Client: A lone tyrosine marks the site on my target, a DUF1659 domain-containing protein, where a 70-residue minibinder pairs with it strand to strand.

Target: MDKLQLNNFTYNFNDGQVTSAQIGLYGNEAATGEYINASIRVNKDDLPADKTFMQVAMADMVTIARQKLAKDTAIKEAAAKTDNGADNQ

Starting binder: DEDDAENRITIRFAGFTFTLFISKDMEPDPAASRAVGLPSRLRAKGGWDVNSPEHLRTLRRAVRLLRARI

Modelled complex:
């Protein structure tokens, strides 16, 4: 399975103003039917300081989403050791 | 509530479909969090049994697959 790729990007609006963005990342393994579909919300607080949604390029929004995904799914090392430390990668 | 989650990740892996959620207002499943080392705000849901060591190991491998592909 290759790296997850952008497959959806949506701005959410309230009263004509962007309030958040939703970024879809997808990857699959055709031989096994295995897949990952990640939907990540980027909020105002996730943006660079003093930038609006319209001032952040789409590519940078996707980078922010990948960083949030990595942070939110970090495995605690102690639990990994207890699970015998097997490394499938 | 699930529709309001910041992140929703679906992983089809090893015959299972896992759905991971992140929400500030949800408590994690303590058994799953301890067994697979997930962050405290991340909740795993879908076709797995918290009392099955095999299912917990599979969930852990699914999360490792996810992280390797970010």
């Amino acid at each position: 399975m290759d790296k997850l790729q952008l497959n959806n990007f949506t701005y959410n609006f309230n009263d004509g103003q962007v309030t958040s963005a939703q970024i879809g990342l997808y990857g699959n393994e055709a031989a096994t039917g295995e897949y990952i579909n990640a939907s990540i919300r980027v909020n105002k607080d996730d943006l660079p300081a003093d930038k609006t949604f319209m001032q952040v390029a789409m590519a940078d929004m996707v980078t922010i989403a990948r960083q949030k995904l990595a942070k939110d799914t970090a495995i605690k090392e102690a639990a990994a050791k207890t699970d015998n430390g097997a490394d499938n990668q | 509530d699930e529709d309001d989650a910041e992140n929703r990740i679906t992983i089809r892996f090893a015959g299972f479909t896992f759905t991971l959620f992140i929400s500030k207002d949800m408590e994690p499943d303590p058994a799953a969090s301890r067994a697979v080392g997930l962050p405290s705000r991340l909740r795993a849901k879908g076709g797995w049994d918290v009392n099955s060591p095999e299912h917990l190991r599979t969930l852990r491998r699914a999360v490792r697959l996810l992280r390797a592909r970010i």

Consultant: Every structure and binding verdict here is computed from a modelled interface, not measured. Substitutions are always in the binder, each design building on the best so far, the parent.

Client: True or false: valine 36 to leucine with valine 63 to isoleucine weakens binding. The first valine grazes target Ile75; the second rests against it.

Consultant: False; predicted binding barely shifts, and the parent stays. Both replacements meet Ile75 as before, plausibly because the chemistry is so similar.

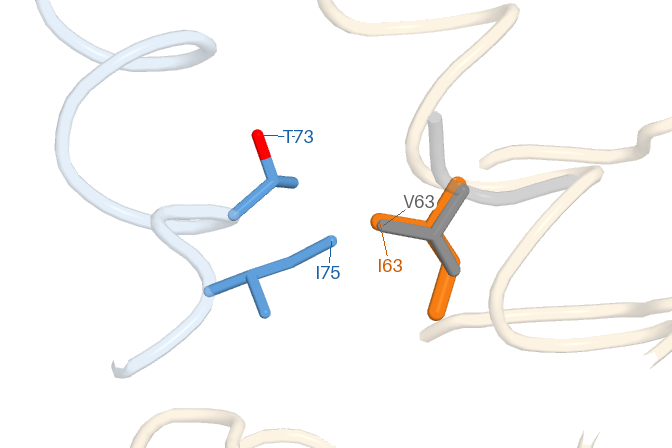
Valine 63 to isoleucine by target Thr73 and Ile75, with the old side chain gray, the new orange and target residues blue. Here and below, any dashes link polar atoms that lie close in one sampled model; the description keeps to bonds found in a majority of the models.

Client: Do isoleucine 9 to glutamate, isoleucine 22 to alanine and serine 33 to lysine destabilize association? Ile9 touches target Ala38 and Leu69, Ile22 target Asp72, and Ser33 nothing consistently.

Consultant: Yes, predicted association becomes far less stable. No reliable pose emerges, so contacts cannot explain it, though burying a charge among nonpolar residues is a likely cost.

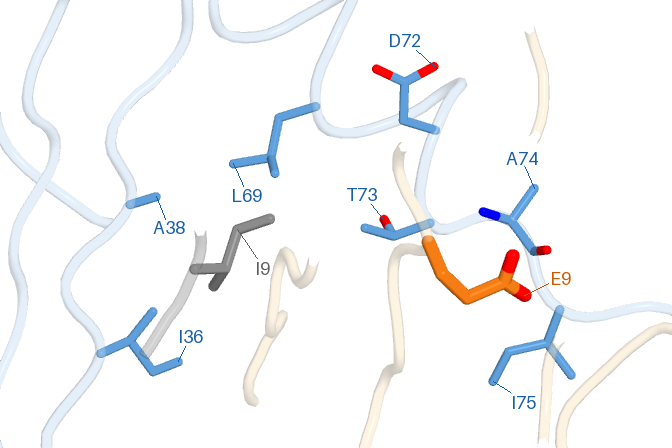
Isoleucine 9 to glutamate, overlaid on the parent's pose, near target Ala38 and Leu69.

Client: What's the verdict on asparagine 7 to leucine with valine 36 to phenylalanine? Asn7 touches target Ile40 and hydrogen-bonds to Asp72 and Arg41's backbone; Val36 grazes target Ile75.

Consultant: Favorable: stronger predicted binding, making this the parent. Leu7 nestles against target Ile40, Leu69 and Asp72, while Phe36 has no lasting contact. Nonpolar packing may outweigh the lost hydrogen bonds.

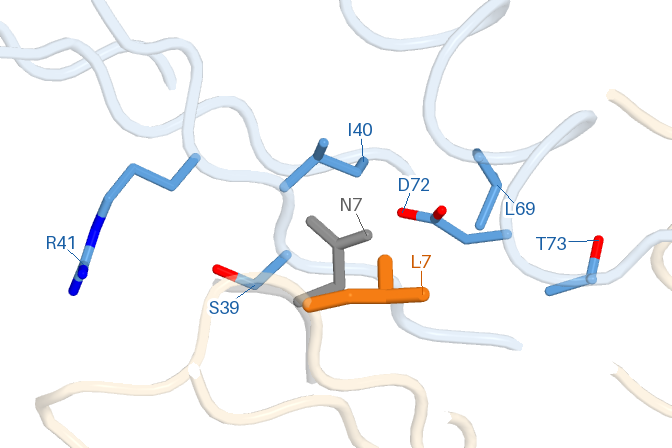
Asparagine 7 to leucine among target Ile40, Leu69 and Asp72.

Client: What happens with lysine 45 to serine and leucine 65 to phenylalanine? Only Leu65 has a steady partner, target Ile36.

Consultant: Predicted binding stays level, so neither is kept. Phe65 adds target Glu29 and Glu34, but binder Ile11 loses target Ile36, perhaps an even trade.

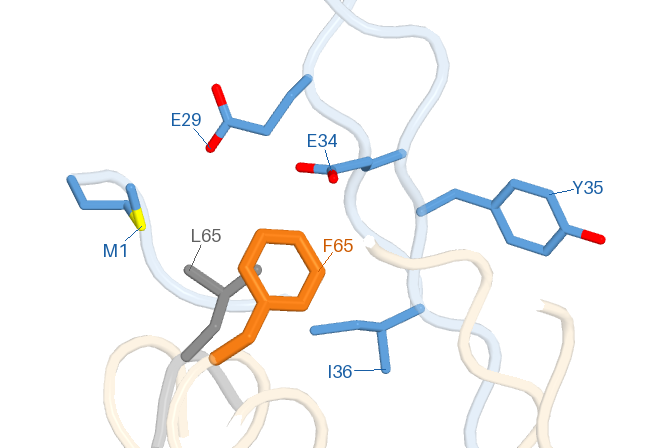
Leucine 65 to phenylalanine near target Glu29, Glu34 and Ile36.

Client: Can you tell me whether isoleucine 11 to arginine with phenylalanine 13 to tryptophan improves or worsens binding? The originals touch target Ile36 and Glu34, respectively.

Consultant: It greatly worsens predicted binding. Arg11 leaves Ile36 for a salt bridge with Glu34, which Trp13 still touches. The charge pair may be poor compensation for nonpolar packing, though tryptophan's bulk could also matter.

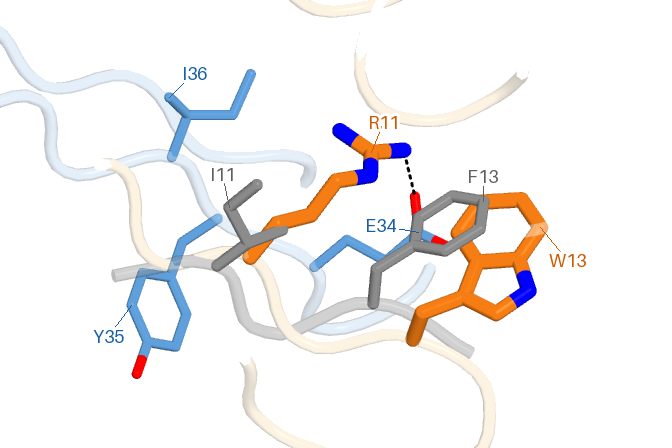
Isoleucine 11 to arginine and phenylalanine 13 to tryptophan along target Glu34, Tyr35 and Ile36.

Client: Comment on whether isoleucine 9 to histidine, lysine 24 to aspartate and leucine 66 to tyrosine favor binding. Ile9 touches target Ala38 and Leu69, Lys24 lies near like-charged target Arg41, and Leu66 touches target Ile36 and Thr73.

Consultant: They strongly disfavor it in the model. His9 keeps both neighbors, Asp24 finds no partner, and Tyr66 trades Thr73 for target Tyr35, hydrogen-bonding to its backbone. Polar rings may fit these nonpolar positions poorly.

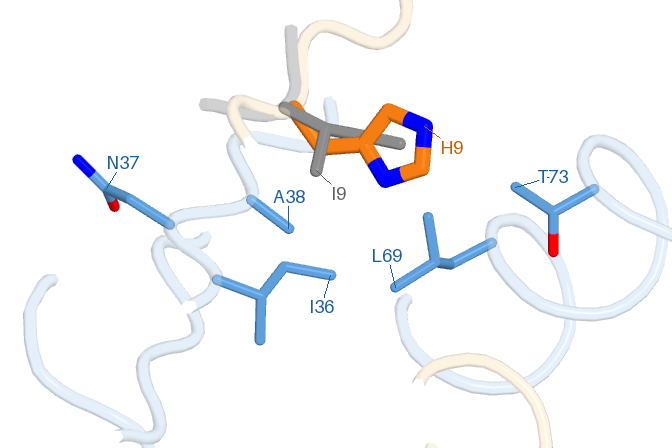
Isoleucine 9 to histidine facing target Ala38 and Leu69.

Client: True or false: glycine 37 to asparagine with arginine 67 to tyrosine weakens binding. Gly37 pairs backbones with target Lys76; Arg67 hydrogen-bonds to target Ala70 and Thr73 and touches Ala74.

Consultant: True, predicted binding becomes far weaker. Asn37 loses the backbone bond, and Tyr67 lies against target Met1, Lys3 and Leu4 instead. Releasing the end of the target's helix is probably costly.

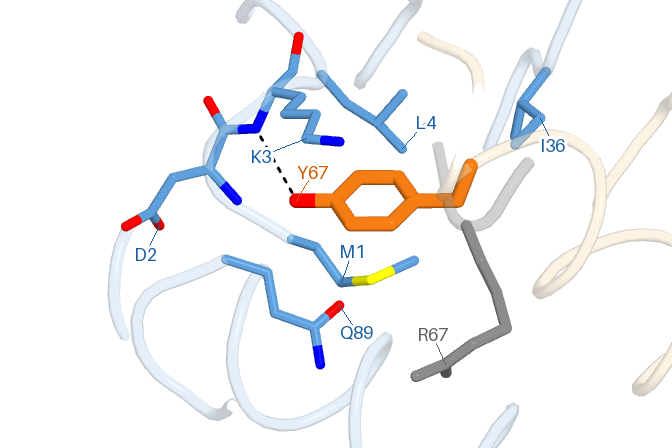
Arginine 67 to tyrosine near target Met1, Lys3 and Leu4, with the parent overlaid on the new pose.

Client: Does leucine 65 to phenylalanine with isoleucine 70 to valine destabilize association? Leu65 touches target Ile36; Ile70 meets target Arg66, Leu69 and Ala70.

Consultant: No, computed stability is about the same, and the parent stands. Val70 loses Arg66 while Phe65 adds target Glu29, Glu34 and Tyr35, possibly balancing out.

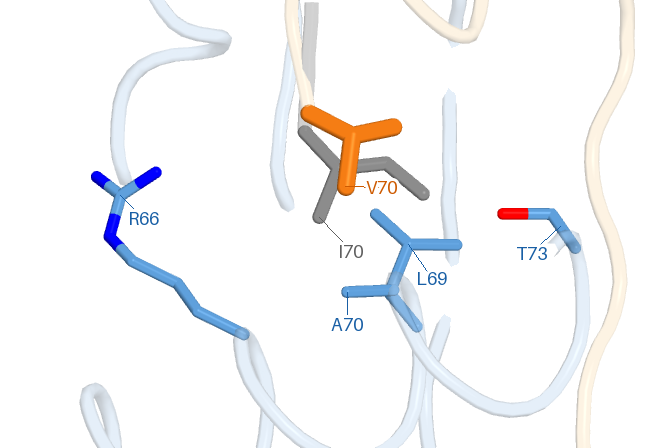
Isoleucine 70 to valine beside target Arg66, Leu69 and Ala70.

Client: What's the verdict on isoleucine 9 to asparagine with isoleucine 11 to valine? Ile9 sits against target Ala38 and Leu69, Ile11 against target Ile36.

Consultant: Unfavorable: weaker predicted binding. Val11 retains Ile36, but Asn9 holds only Ala38. A polar amide in nonpolar surroundings is a plausible cause, though neither substitution is isolated.

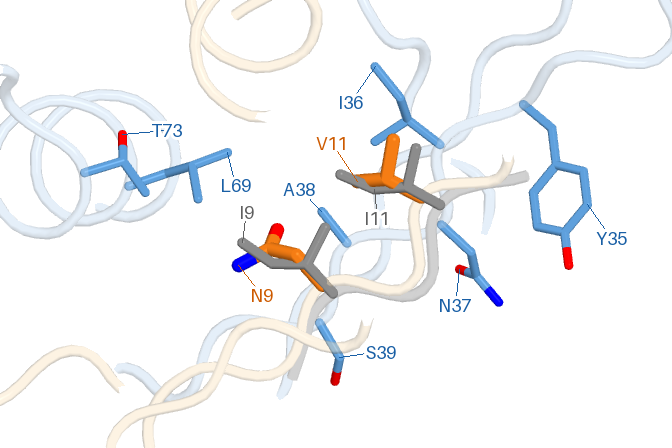
Isoleucine 9 to asparagine and isoleucine 11 to valine near target Ile36, Ala38 and Leu69.

Client: What happens with arginine 12 to glutamate and phenylalanine 13 to valine? Both originals touch target Glu34; Arg12 also leans on target Tyr35 and pairs backbones with it.

Consultant: Binding is expected to deteriorate. Glu12 keeps Tyr35 but loses Glu34, which Val13 still touches. Repulsion between the glutamates may contribute.

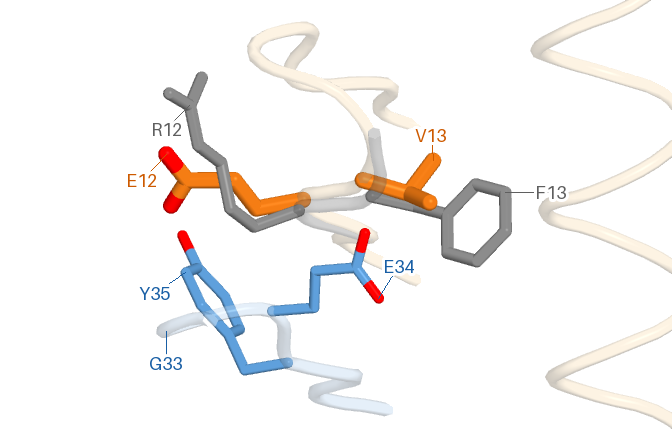
Arginine 12 to glutamate and phenylalanine 13 to valine by target Glu34 and Tyr35.

Client: Does isoleucine 9 to histidine with alanine 14 to lysine improve or worsen binding? Ile9 contacts target Ala38 and Leu69; Ala14's backbone hydrogen-bonds to target Glu34.

Consultant: It worsens predicted binding sharply. Lys14 forms a salt bridge with Glu34, but the strand pairing slips by two residues, placing His9 against target Ile40, Lys68 and Asp72. Histidine may suit the original niche poorly.

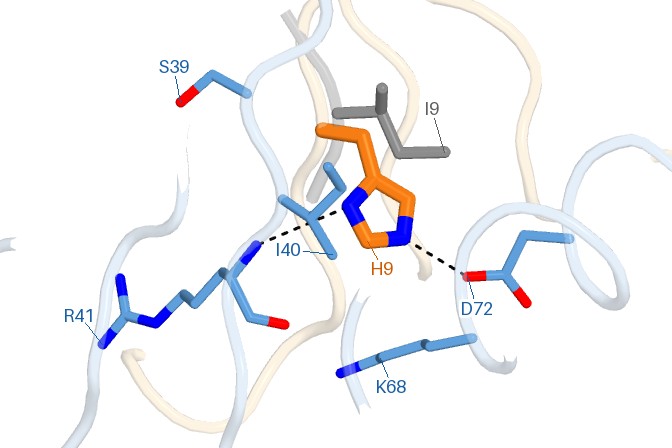
Isoleucine 9 to histidine near target Ile40, Lys68 and Asp72, with the parent overlaid on the new pose.

Client: Comment on leucine 7 to valine with leucine 38 to phenylalanine. Leu7 contacts target Ile40, Leu69 and Asp72; Leu38 only brushes target Thr73, Ala74 and Lys76.

Consultant: The pair favors predicted binding and becomes the parent. Val7 hardly reaches its neighbors, whereas Phe38 settles onto Thr73. The ring's reach may explain the gain, but its effect is not isolated.

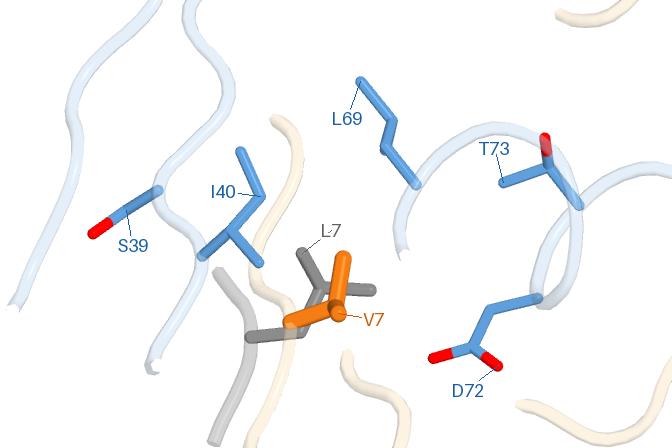
Leucine 7 to valine among target Ile40, Leu69 and Asp72.

Client: True or false: proline 39 to threonine with leucine 65 to arginine weakens binding. Pro39 has no steady partner; Leu65 touches target Ile36.

Consultant: False; modelled binding hardly moves, and neither is kept. Thr39 stays unengaged and Arg65 skims target Met1 and Ile36, suggesting binder position 65 is tolerant.

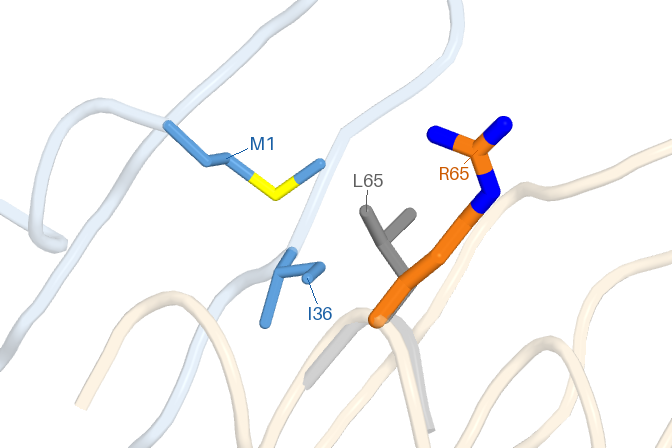
Leucine 65 to arginine near target Met1 and Ile36.

Client: Do isoleucine 9 to valine, phenylalanine 13 to leucine and arginine 64 to leucine destabilize association? Ile9 touches target Ala38 and Leu69, Phe13 touches target Glu34, and Arg64 salt-bridges target Glu77.

Consultant: No, predicted stability is similar, so the parent remains. Val9 keeps only Ala38, Leu13 grazes Glu34, and Leu64 meets target Ile75. Asparagine at binder position 9 also loses Leu69, so staying nonpolar may matter more than that contact.

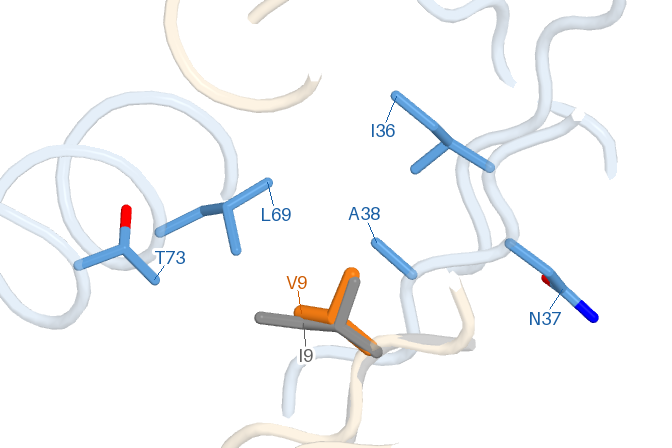
Isoleucine 9 to valine facing target Ala38 and Leu69.

Client: What's the verdict on glutamate 6 to aspartate, valine 7 to leucine and phenylalanine 36 to valine? Glu6 pairs backbones with target Arg41 and salt-bridges Lys68. Val7 brushes target Ser39, Ile40, Leu69 and Asp72; Phe36 brushes target Lys76.

Consultant: Favorable: stronger predicted binding, and a new parent. Asp6 adds a salt bridge to target Arg41 and a hydrogen bond to Asn43. Leu7 presses against target Ile40, Lys68 and Leu69, Val36 grazes target Ile75, and binder Gly37 regains its backbone bond with Lys76. Fuller packing plausibly contributes.

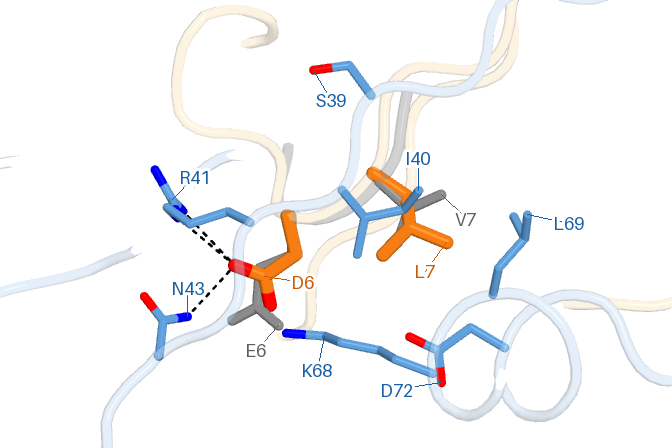
Glutamate 6 to aspartate and valine 7 to leucine near target Ile40, Arg41, Asn43 and Lys68.

Client: What happens with aspartate 6 to glutamate, serine 23 to alanine and valine 50 to proline? Only Asp6 engages the target, at Arg41, Asn43 and Lys68.

Consultant: Binding is expected to stay level; the parent is retained. Glu6 keeps Lys68 and the backbone pairing but drops Asn43 and the Arg41 salt bridge, suggesting those extras matter little.

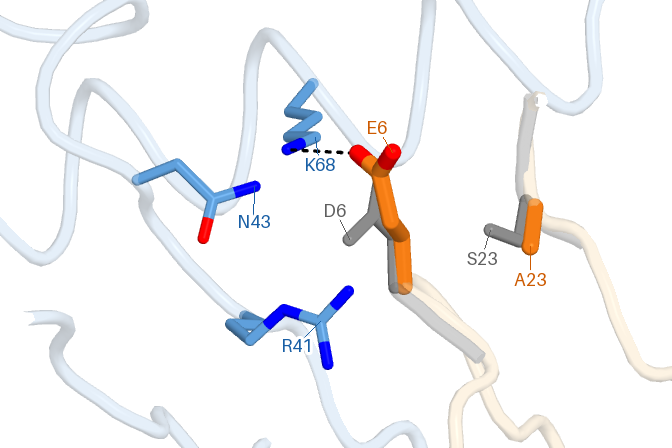
Aspartate 6 to glutamate and serine 23 to alanine, with target Arg41, Asn43 and Lys68.

Client: Does alanine 14 to glutamate with isoleucine 22 to methionine improve or worsen binding? Ala14 now grazes target Glu34; Ile22 touches target Asp72.

Consultant: Neither; the prediction is neutral, leaving the parent unchanged. Met22 keeps Asp72, and Glu14 hydrogen-bonds to Glu34 through its backbone, so the new side chains seem to add little.

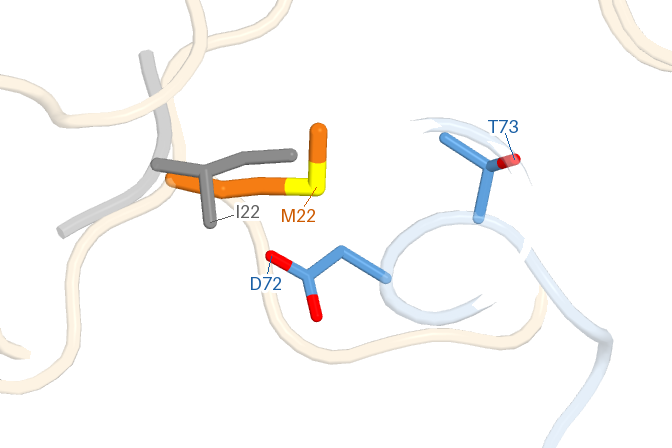
Isoleucine 22 to methionine beside target Asp72 and Thr73.

Client: Comment on arginine 57 to methionine with arginine 67 to histidine. Arg57 has no regular contact; Arg67 lies against target Thr73 and Ala74.

Consultant: They strongly disfavor predicted binding. His67 keeps both neighbors and hydrogen-bonds to Thr73, while Met57 grazes target Asp83. Binder Asp6 and Leu7 lose target Lys68, which may matter, but the local contacts do not explain so large a drop.

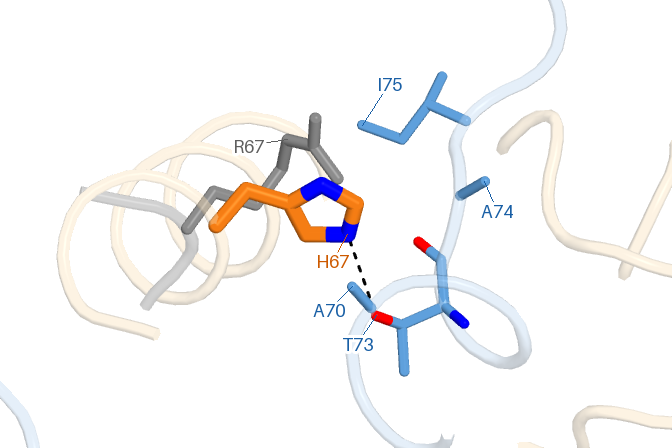
Arginine 67 to histidine by target Thr73 and Ala74.

Client: True or false: proline 30 to alanine with tryptophan 48 to phenylalanine weakens binding. Neither original steadily contacts the target.

Consultant: False; predicted binding barely changes, and the parent stays. Neither replacement engages the target either, which probably explains it.

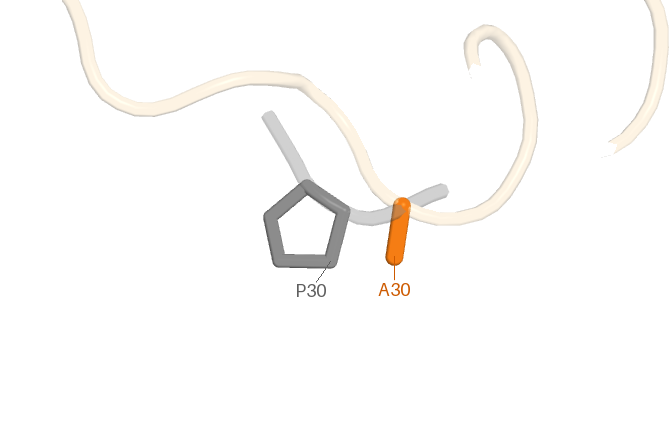
Proline 30 to alanine, with no target residue close enough to draw.

Client: Which design is best overall?

Consultant: The one carrying glutamate 6 to aspartate, asparagine 7 to leucine and leucine 38 to phenylalanine. It has a confidently modelled interface and far better predicted binding than the start.

Its sequence: DEDDADLRITIRFAGFTFTLFISKDMEPDPAASRAVGFPSRLRAKGGWDVNSPEHLRTLRRAVRLLRARI

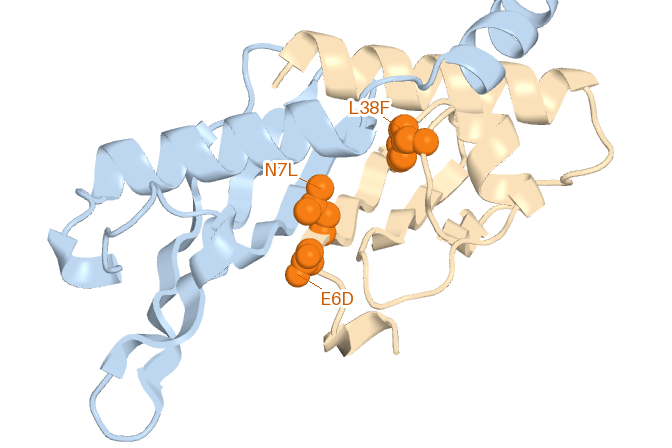
The final complex, target pale blue and binder pale orange, with side chains that differ from the start as orange spheres.

Client: So what does this target want?

Consultant: The predictions favor a binder strand whose positions 6, 8, 10 and 12 pair backbones with target Arg41, Ser39, Asn37 and Tyr35. Along it, they favor either acidic residue at 6 for target Lys68, and aliphatic side chains at 7, 9 and 11 for target Ile40, Leu69, Ala38 and Ile36. Around the target's helix, they favor keeping binder Gly37, Phe38, Leu66 and Arg67. Binder position 65 is forgiving.

Since substitutions come in groups, individual blame is inferred. Still, the predictions argue against polar or charged residues at binder positions 9 and 11, glutamate at 12, and rings at 66 or 67, even when they offer a new hydrogen bond or salt bridge.